Changing a nanobody one residue at a time against a LytTR regulator

The target was a LytTR family two-component transcriptional regulator from Fibrisoma limi, possibly just one domain of it: MDASDNRITSSAFFTVFSDYKQVRIYFDDVLYIEGLKDYAKIFIVSSQYPIVTRSNLKTLFARLPVGQFCRVHQSFIVAIKRITAHQKARLFIGTQEIPVGGRFAKEFERVMNNSY

The starting binder was a 122-residue nanobody: QVQLQESGGGSVQAGGSLTLSCAASGYDEEINAMGWFRQAPGKENEGVAAIYIGDGATTYADSVKGRFTISRDNAKDTVYLRMNSLKPEDTAIYYCASLAWNYGTRRFRVYWGQGTQVTVSS

Here is the predicted structure of the unmutated complex.
């Protein structure tokens, strides 16, 4: 292991406040994020329960690494590497169906290089 | 490009078992995930089971949990769907899909197989 790697300043995670504590969330663990008015549910691989935090999708999306996540609906952000399929105006994260909103479709198609 | 070939479909009676396989082939792409999807007559495609290659995580639709198992051969680009305790409502065309990363274009792409029919009679 190279000791010079300690100059890497990029974070592999972000933190949110949830259930009265700060929770560390690794970007590779995120499946998708659902927006619920003033709250967001962050669904992760390592738990069957989402992490719930007071925030909106616009704020959360700004904190995610460019090119790894896509806002696909007014209520959904998805991790691109966790998409398992897409068809018409919807995609799947694992087996979970997520809608692709009309005003988000052009950016989604650009990101995914659609093969249908 | 990635090409997907399903096999193992057929007809069985309710309570029976089938195992589907999906063989992936292709060059210059890295498969990140593979999944099984199904379309019953008059219905939209629905997710059945999926597996992520990097961390091995699996997911299942609620309607198949405890009955279906997705697995991957470590040495092969092949995934399997073992379907036990089959019901008439499992009748559908089953499709394999994969998410792959193309190193040349630096983009993800989803590939679909041709589908294999599963028919479960009462």
């Amino acid at each position: 292991m190279d000791a010079s790697d300690n100059r890497i300043t990029s974070s592999a995670f972000f933190t949110v406040f949830s259930d009265y504590k700060q929770v560390r969330i690794y970007f590779d663990d995120v499946l998708y994020i659902e927006g619920l008015k003033d709250y967001a549910k962050i669904f992760i691989v390592s738990s069957q329960y989402p992490i719930v935090t007071r925030s909106n999708l616009k704020t959360l999306f700004a904190r995610l690494p460019v090119g790894q996540f896509c806002r696909v609906h007014q209520s959904f952000i998805v991790a691109i590497k966790r998409i398992t399929a897409h068809q018409k105006a919807r995609l799947f994260i694992g087996t979970q169906e997520i809608p692709v909103g009309g005003r988000f479709a052009k950016e989604f198609e650009r990101v995914m290089n659609n093969s249908y | 490009q990635v090409q997907l070939q399903e096999s193992g479909g057929g007809s069985v009676q309710a309570g029976g078992s089938l195992t589907l396989s999906c063989a992936a082939s292709g060059y210059d792409e890295e498969i990140n995930a593979m999944g099984w999807f199904r379309q019953a007559p008059g219905k939209e495609n629905e997710g059945v089971a999926a597996i992520y290659i990097g961390d091995g995580a699996t997911t299942y639709a609620d309607s198949v949990k405890g009955r279906f198992t997705i697995s991957r051969d470590n040495a092969k680009d092949t995934v399997y769907l073992r379907m036990n305790s089959l019901k008439p409502e499992d009748t559908a065309i089953y499709y394999c899909a994969s998410l792959a990363w193309n190193y040349g274009t630096r983009r993800f792409r989803v590939y679909w197989g041709q589908g294999t029919q599963v028919t479960v009679s009462s």

The site centred on target residues I80 to Q87 and R90 to T95, with a helical patch around M112 and N113. The nanobody met it with CDR2, CDR3 and several framework residues. Numbering runs sequentially along each chain, without an antibody scheme. All structures and outcomes here were computed, and none was measured. Each mutant was compared with the reference, the best design up to that point.

The first mutant changed F to Y at position 108, in CDR3, where the phenylalanine lay against target I80 and K81. Our model estimated that this boosted binding, and the mutant became the reference. Tyrosine kept both contacts and also reached target M112, while binder R107 lost touch with target N113. The slightly longer side chain may have covered more of this largely nonpolar patch.

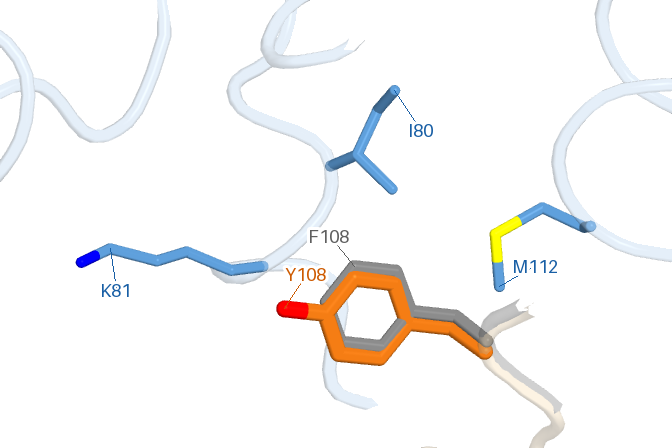
F to Y at position 108 beside I80, K81 and M112, with the old side chain gray, the new one orange and target residues blue. The close-ups each come from a single predicted structure, whose polar contacts are dashed; the text counts only contacts that most of the models share.

Next came Y to M at position 108, replacing the ring that touched target I80, K81 and M112. The predicted binding was far looser, so tyrosine stayed. Methionine touched M112 and made a backbone hydrogen bond with it, but left I80 and K81, and binder L99 also came away from K81. Those losses may have contributed, though the contacts alone did not explain so large a drop.

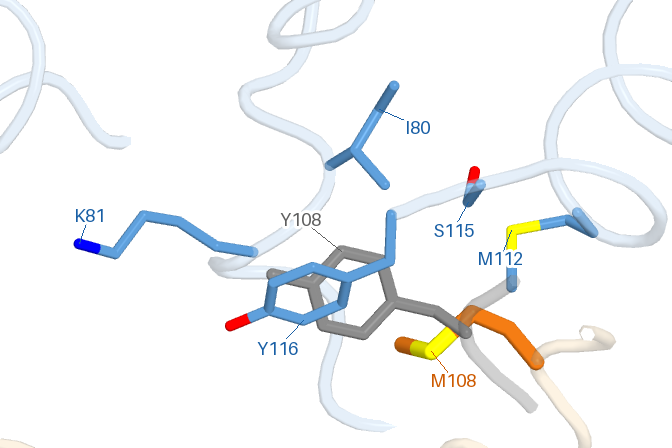
Y to M at position 108, with target I80, K81, M112, S115 and Y116.

In CDR1, A to T at position 33 replaced an alanine that only grazed target T84. Per the model, binding moved neither up nor down, and alanine was kept. Threonine rested against T84 and hydrogen-bonded to the backbone of target I83. Burying a hydroxyl costs it its bonds to water, which may have cancelled the gain.

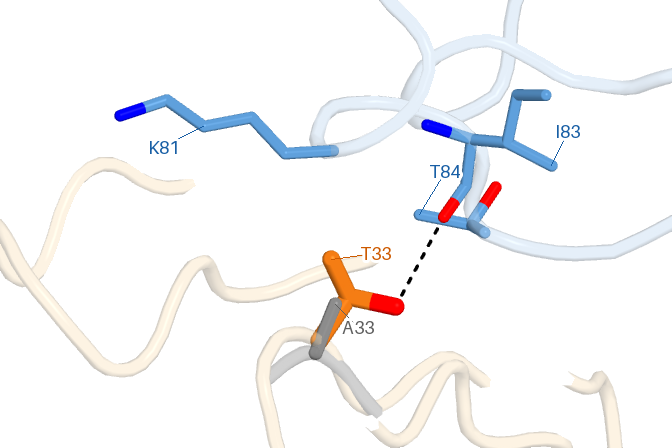
A to T at position 33, with target K81, I83 and T84.

A to Q at position 57 changed a CDR2 residue that just brushed target V45. The modelled interaction suffered, and the change was dropped. Glutamine made fuller contact with V45, but a polar amide was probably a poor partner for a valine, which offers it no side-chain hydrogen bond.

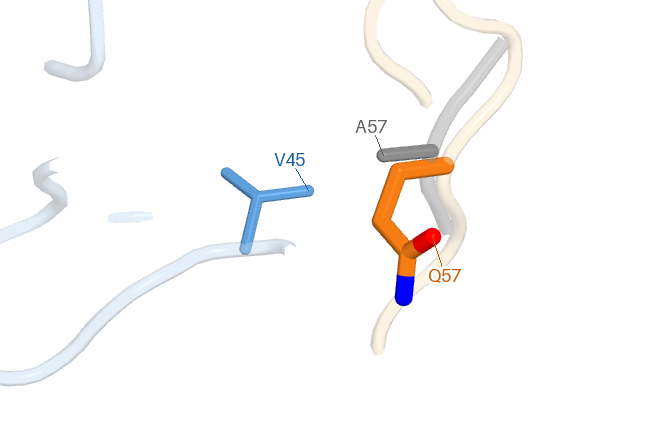
A to Q at position 57, with target V45.

Also in CDR2 was Y to E at position 52. The tyrosine lay against target L31, R82 and T84 and hydrogen-bonded to the backbone of R82 and G94. Our model estimated that the change greatly diminished binding, so the reference stood. No reliable bound arrangement emerged. Even with a positive arginine nearby, glutamate presumably could not replace both the ring's surface and its hydroxyl.

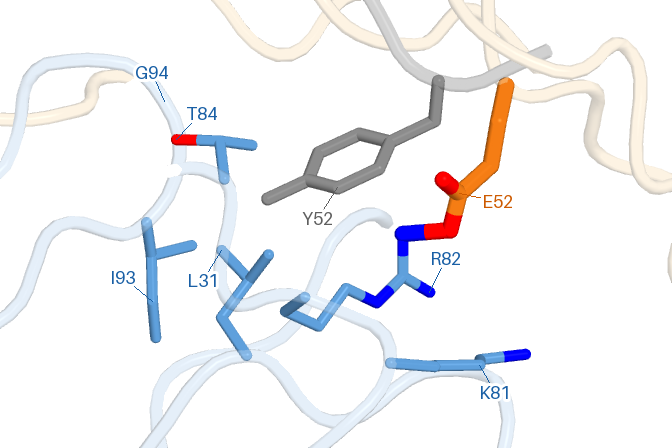
Y to E at position 52, with target L31, K81, R82, T84, I93 and G94.

Y to R at position 52 put the opposite charge in place of that same ring and its backbone bonds. This binder was predicted to be far looser than the reference and was set aside. It too could not be placed with confidence. With both charges faring poorly, the likelier cause was the loss of tyrosine's fit.

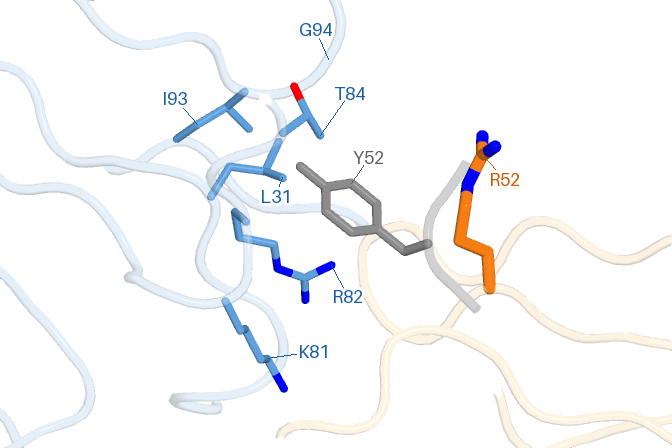
Y to R at position 52, with target L31, K81, R82, T84, I93 and G94.

D to G at position 55 changed the CDR2 aspartate that formed a salt bridge with target R82. Per the model, binding fell steeply, and aspartate was retained. There was no trustworthy complex to inspect. Glycine removed the charge pair and may also have loosened the loop carrying binder Y52; this mutant could not separate the two effects.

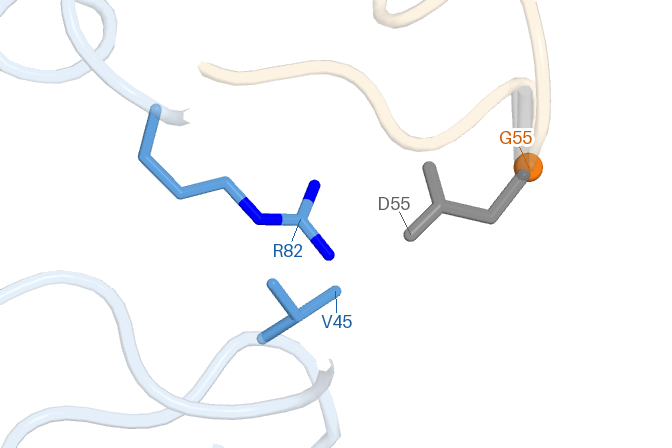
D to G at position 55, laid onto the earlier design's pose, with target V45 and R82.

Back in CDR3, Y to R at position 108 replaced the tyrosine lying on target I80, K81 and M112. The computed interaction was essentially unaffected, and the reference did not change. Arginine kept I80 and M112 and hydrogen-bonded to the backbone of target V111 and M112. Its long stem and new bonds may have compensated for the ring, which was evidently not essential.

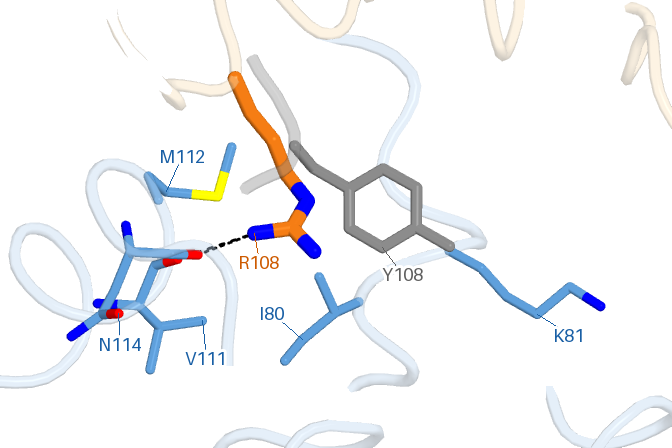
Y to R at position 108, with target I80, K81, V111, M112 and N114.

V to T at position 110 changed a CDR3 valine that sat against target A85 and H86. Our model estimated that this strengthened binding, and the mutant became the reference, carrying Y108 with it. Threonine kept the A85 contact and hydrogen-bonded to both the backbone and side chain of H86. It has nearly valine's shape, so it probably added these bonds without needing more room. Elsewhere, binder A33 settled against target T84 and binder Y108 gained a backbone bond with target M112, while the binder's contacts with K81 fell away.

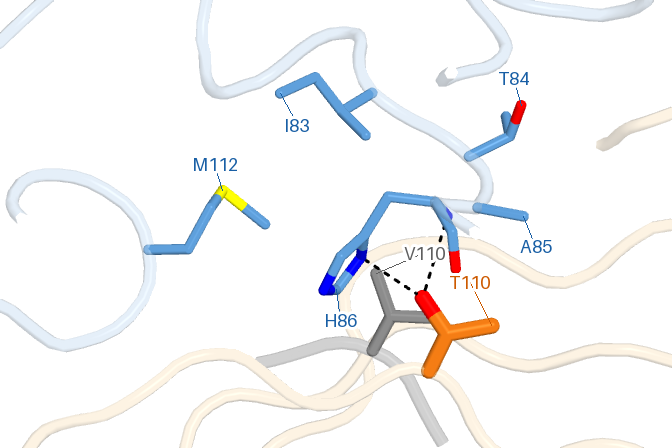
V to T at position 110, with target I83, T84, A85, H86 and M112.

Y to R at position 52 was then tried on this reference, where the tyrosine still touched target R82 and T84 and bonded to the R82 and G94 backbone. The binder was again predicted to be far looser, and tyrosine stayed. No dependable pose was found, suggesting that T110 could not make up for losing this anchor.

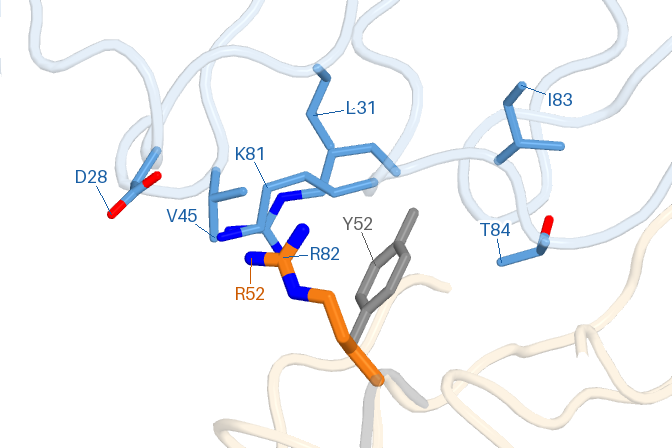
Y to R at position 52, laid onto the earlier design's pose, with target residues including L31, R82 and T84.

Y to L at position 108 replaced a tyrosine that now touched target I80 and M112 and shared a backbone bond with M112. Per the model, binding held about level, and Y108 was kept. Leucine preserved both interactions with M112 and traded I80 for target S115. Methionine had also given up I80 and fared much worse, though on an earlier reference, so that contact alone did not account for this position's preferences.

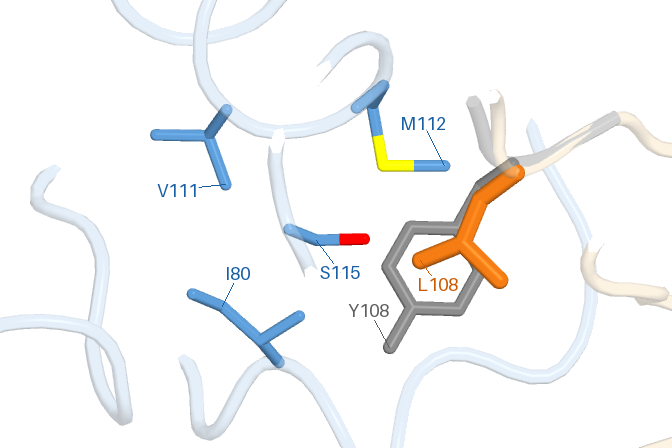
Y to L at position 108, with target I80, V111, M112 and S115.

Next door, R to A at position 107 shortened a CDR3 arginine that rested on target N113. The predicted interaction was much the same, and the change was not adopted. Alanine still touched N113, so arginine's length and charge seemed to add little.

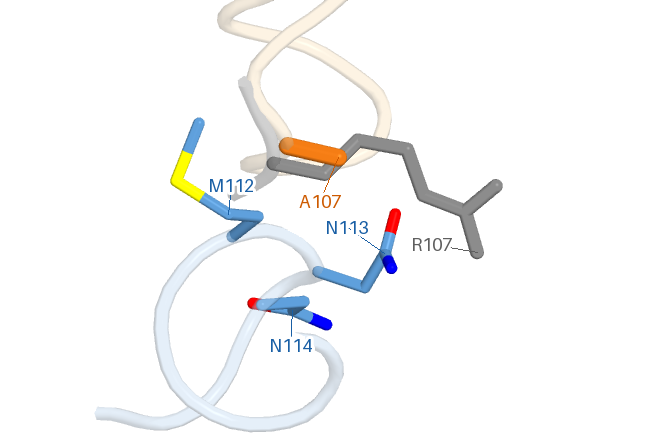
R to A at position 107, with target M112, N113 and N114.

A to Y at position 33 changed the alanine now resting against target T84. Our model estimated that binding was sharply reduced, and the reference stood. The mutant gave no convincing complex. A ring was probably too large for a spot where a methyl group already reached the target.

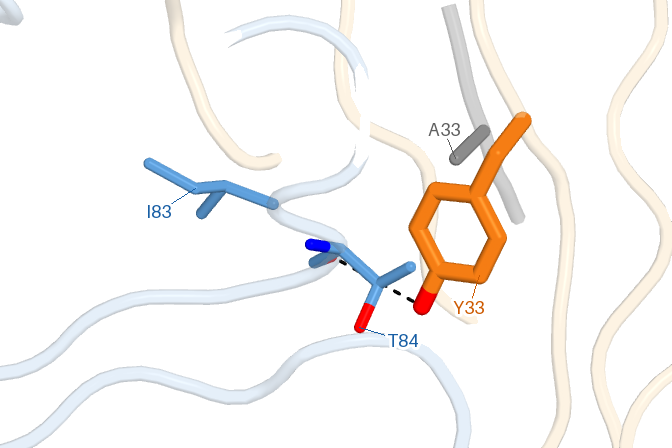
A to Y at position 33, with target I83 and T84.

A to L at position 33 put an aliphatic side chain in place of that methyl against target T84. This binder was expected to be far looser than the reference and was discarded. Its pose was also unresolved, which pointed to bulk as the problem, whether aromatic or not.

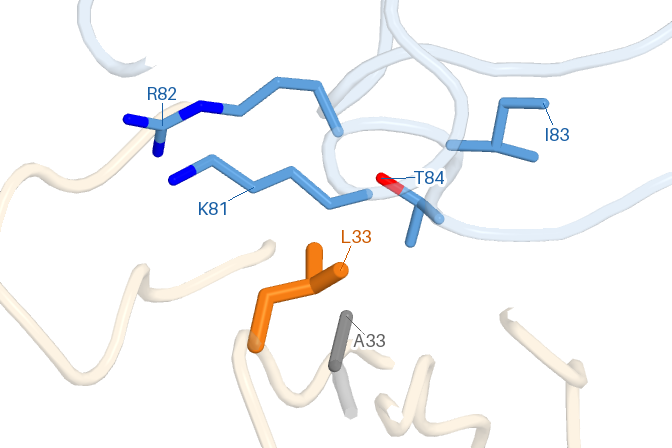
A to L at position 33, with target K81, R82, I83 and T84.

A to I at position 33 replaced the same alanine beside target T84. Per the model, binding moved downward, though less steeply, and alanine remained. Isoleucine still touched T84, but neighbouring contacts shifted: binder L99 gained a backbone bond with T84, and binder T59 lost its packing against target G94. Branching near the backbone, as in threonine, may have been easier to accommodate, yet isoleucine still appeared too big.

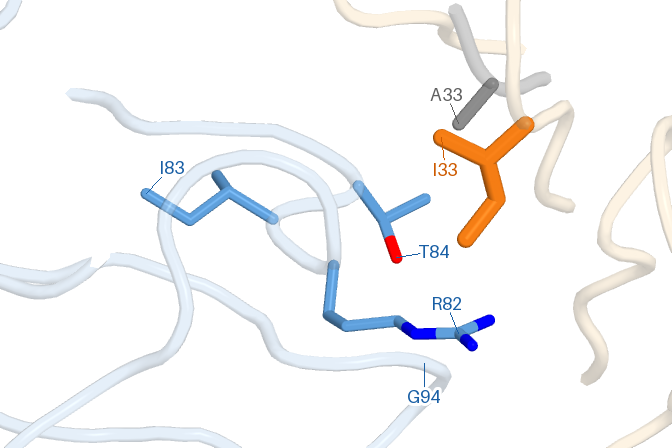
A to I at position 33, with target R82, I83, T84 and G94.

R to K at position 106 changed a CDR3 arginine that only skimmed target N113 and N114. The modelled interaction was about the same, and arginine was kept. Lysine skimmed the same residues, as might be expected of a like-for-like swap at the edge of the interface.

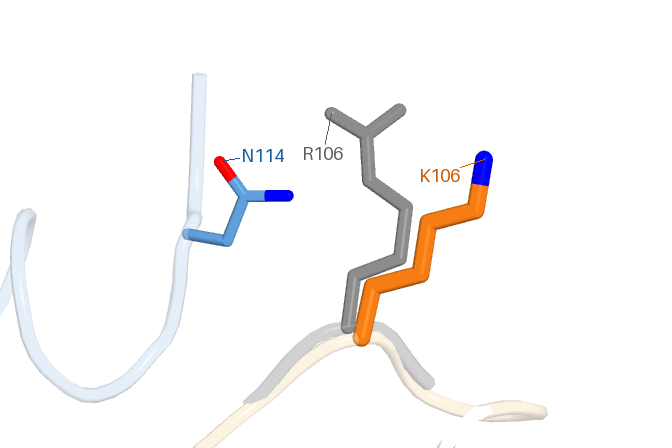
R to K at position 106, with target N114.

The best design carried two changes, F to Y at position 108 and V to T at position 110. It was predicted to bind far better than the start, with a confidently modelled interface. Its sequence was: QVQLQESGGGSVQAGGSLTLSCAASGYDEEINAMGWFRQAPGKENEGVAAIYIGDGATTYADSVKGRFTISRDNAKDTVYLRMNSLKPEDTAIYYCASLAWNYGTRRYRTYWGQGTQVTVSS

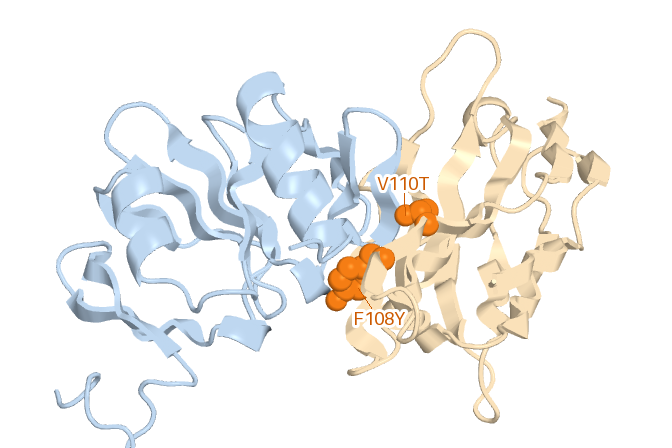
The whole final complex, with the target pale blue, the binder pale orange and the changed side chains at positions 108 and 110 as orange spheres.

Against this target, the predictions favored a CDR2 anchor around target R82: tyrosine at binder position 52, packing and bonding to backbone, and aspartate at 55 for the salt bridge. They favored a small hydrogen-bonding threonine at 110, facing target A85 and H86. At 108, beside target I80 and M112, tyrosine beat phenylalanine, and arginine and leucine roughly matched tyrosine. Position 33 needed to stay small against target T84, as alanine or threonine, while 106 and 107 tolerated the changes tried. Binder F37, A50, T59, L99 and W112 supplied further packing, and E44 paired with target R90, but none of these was varied. What the predictions argued against was bulk at 33, a charged residue at 52, glycine at 55, glutamine at 57 and methionine at 108.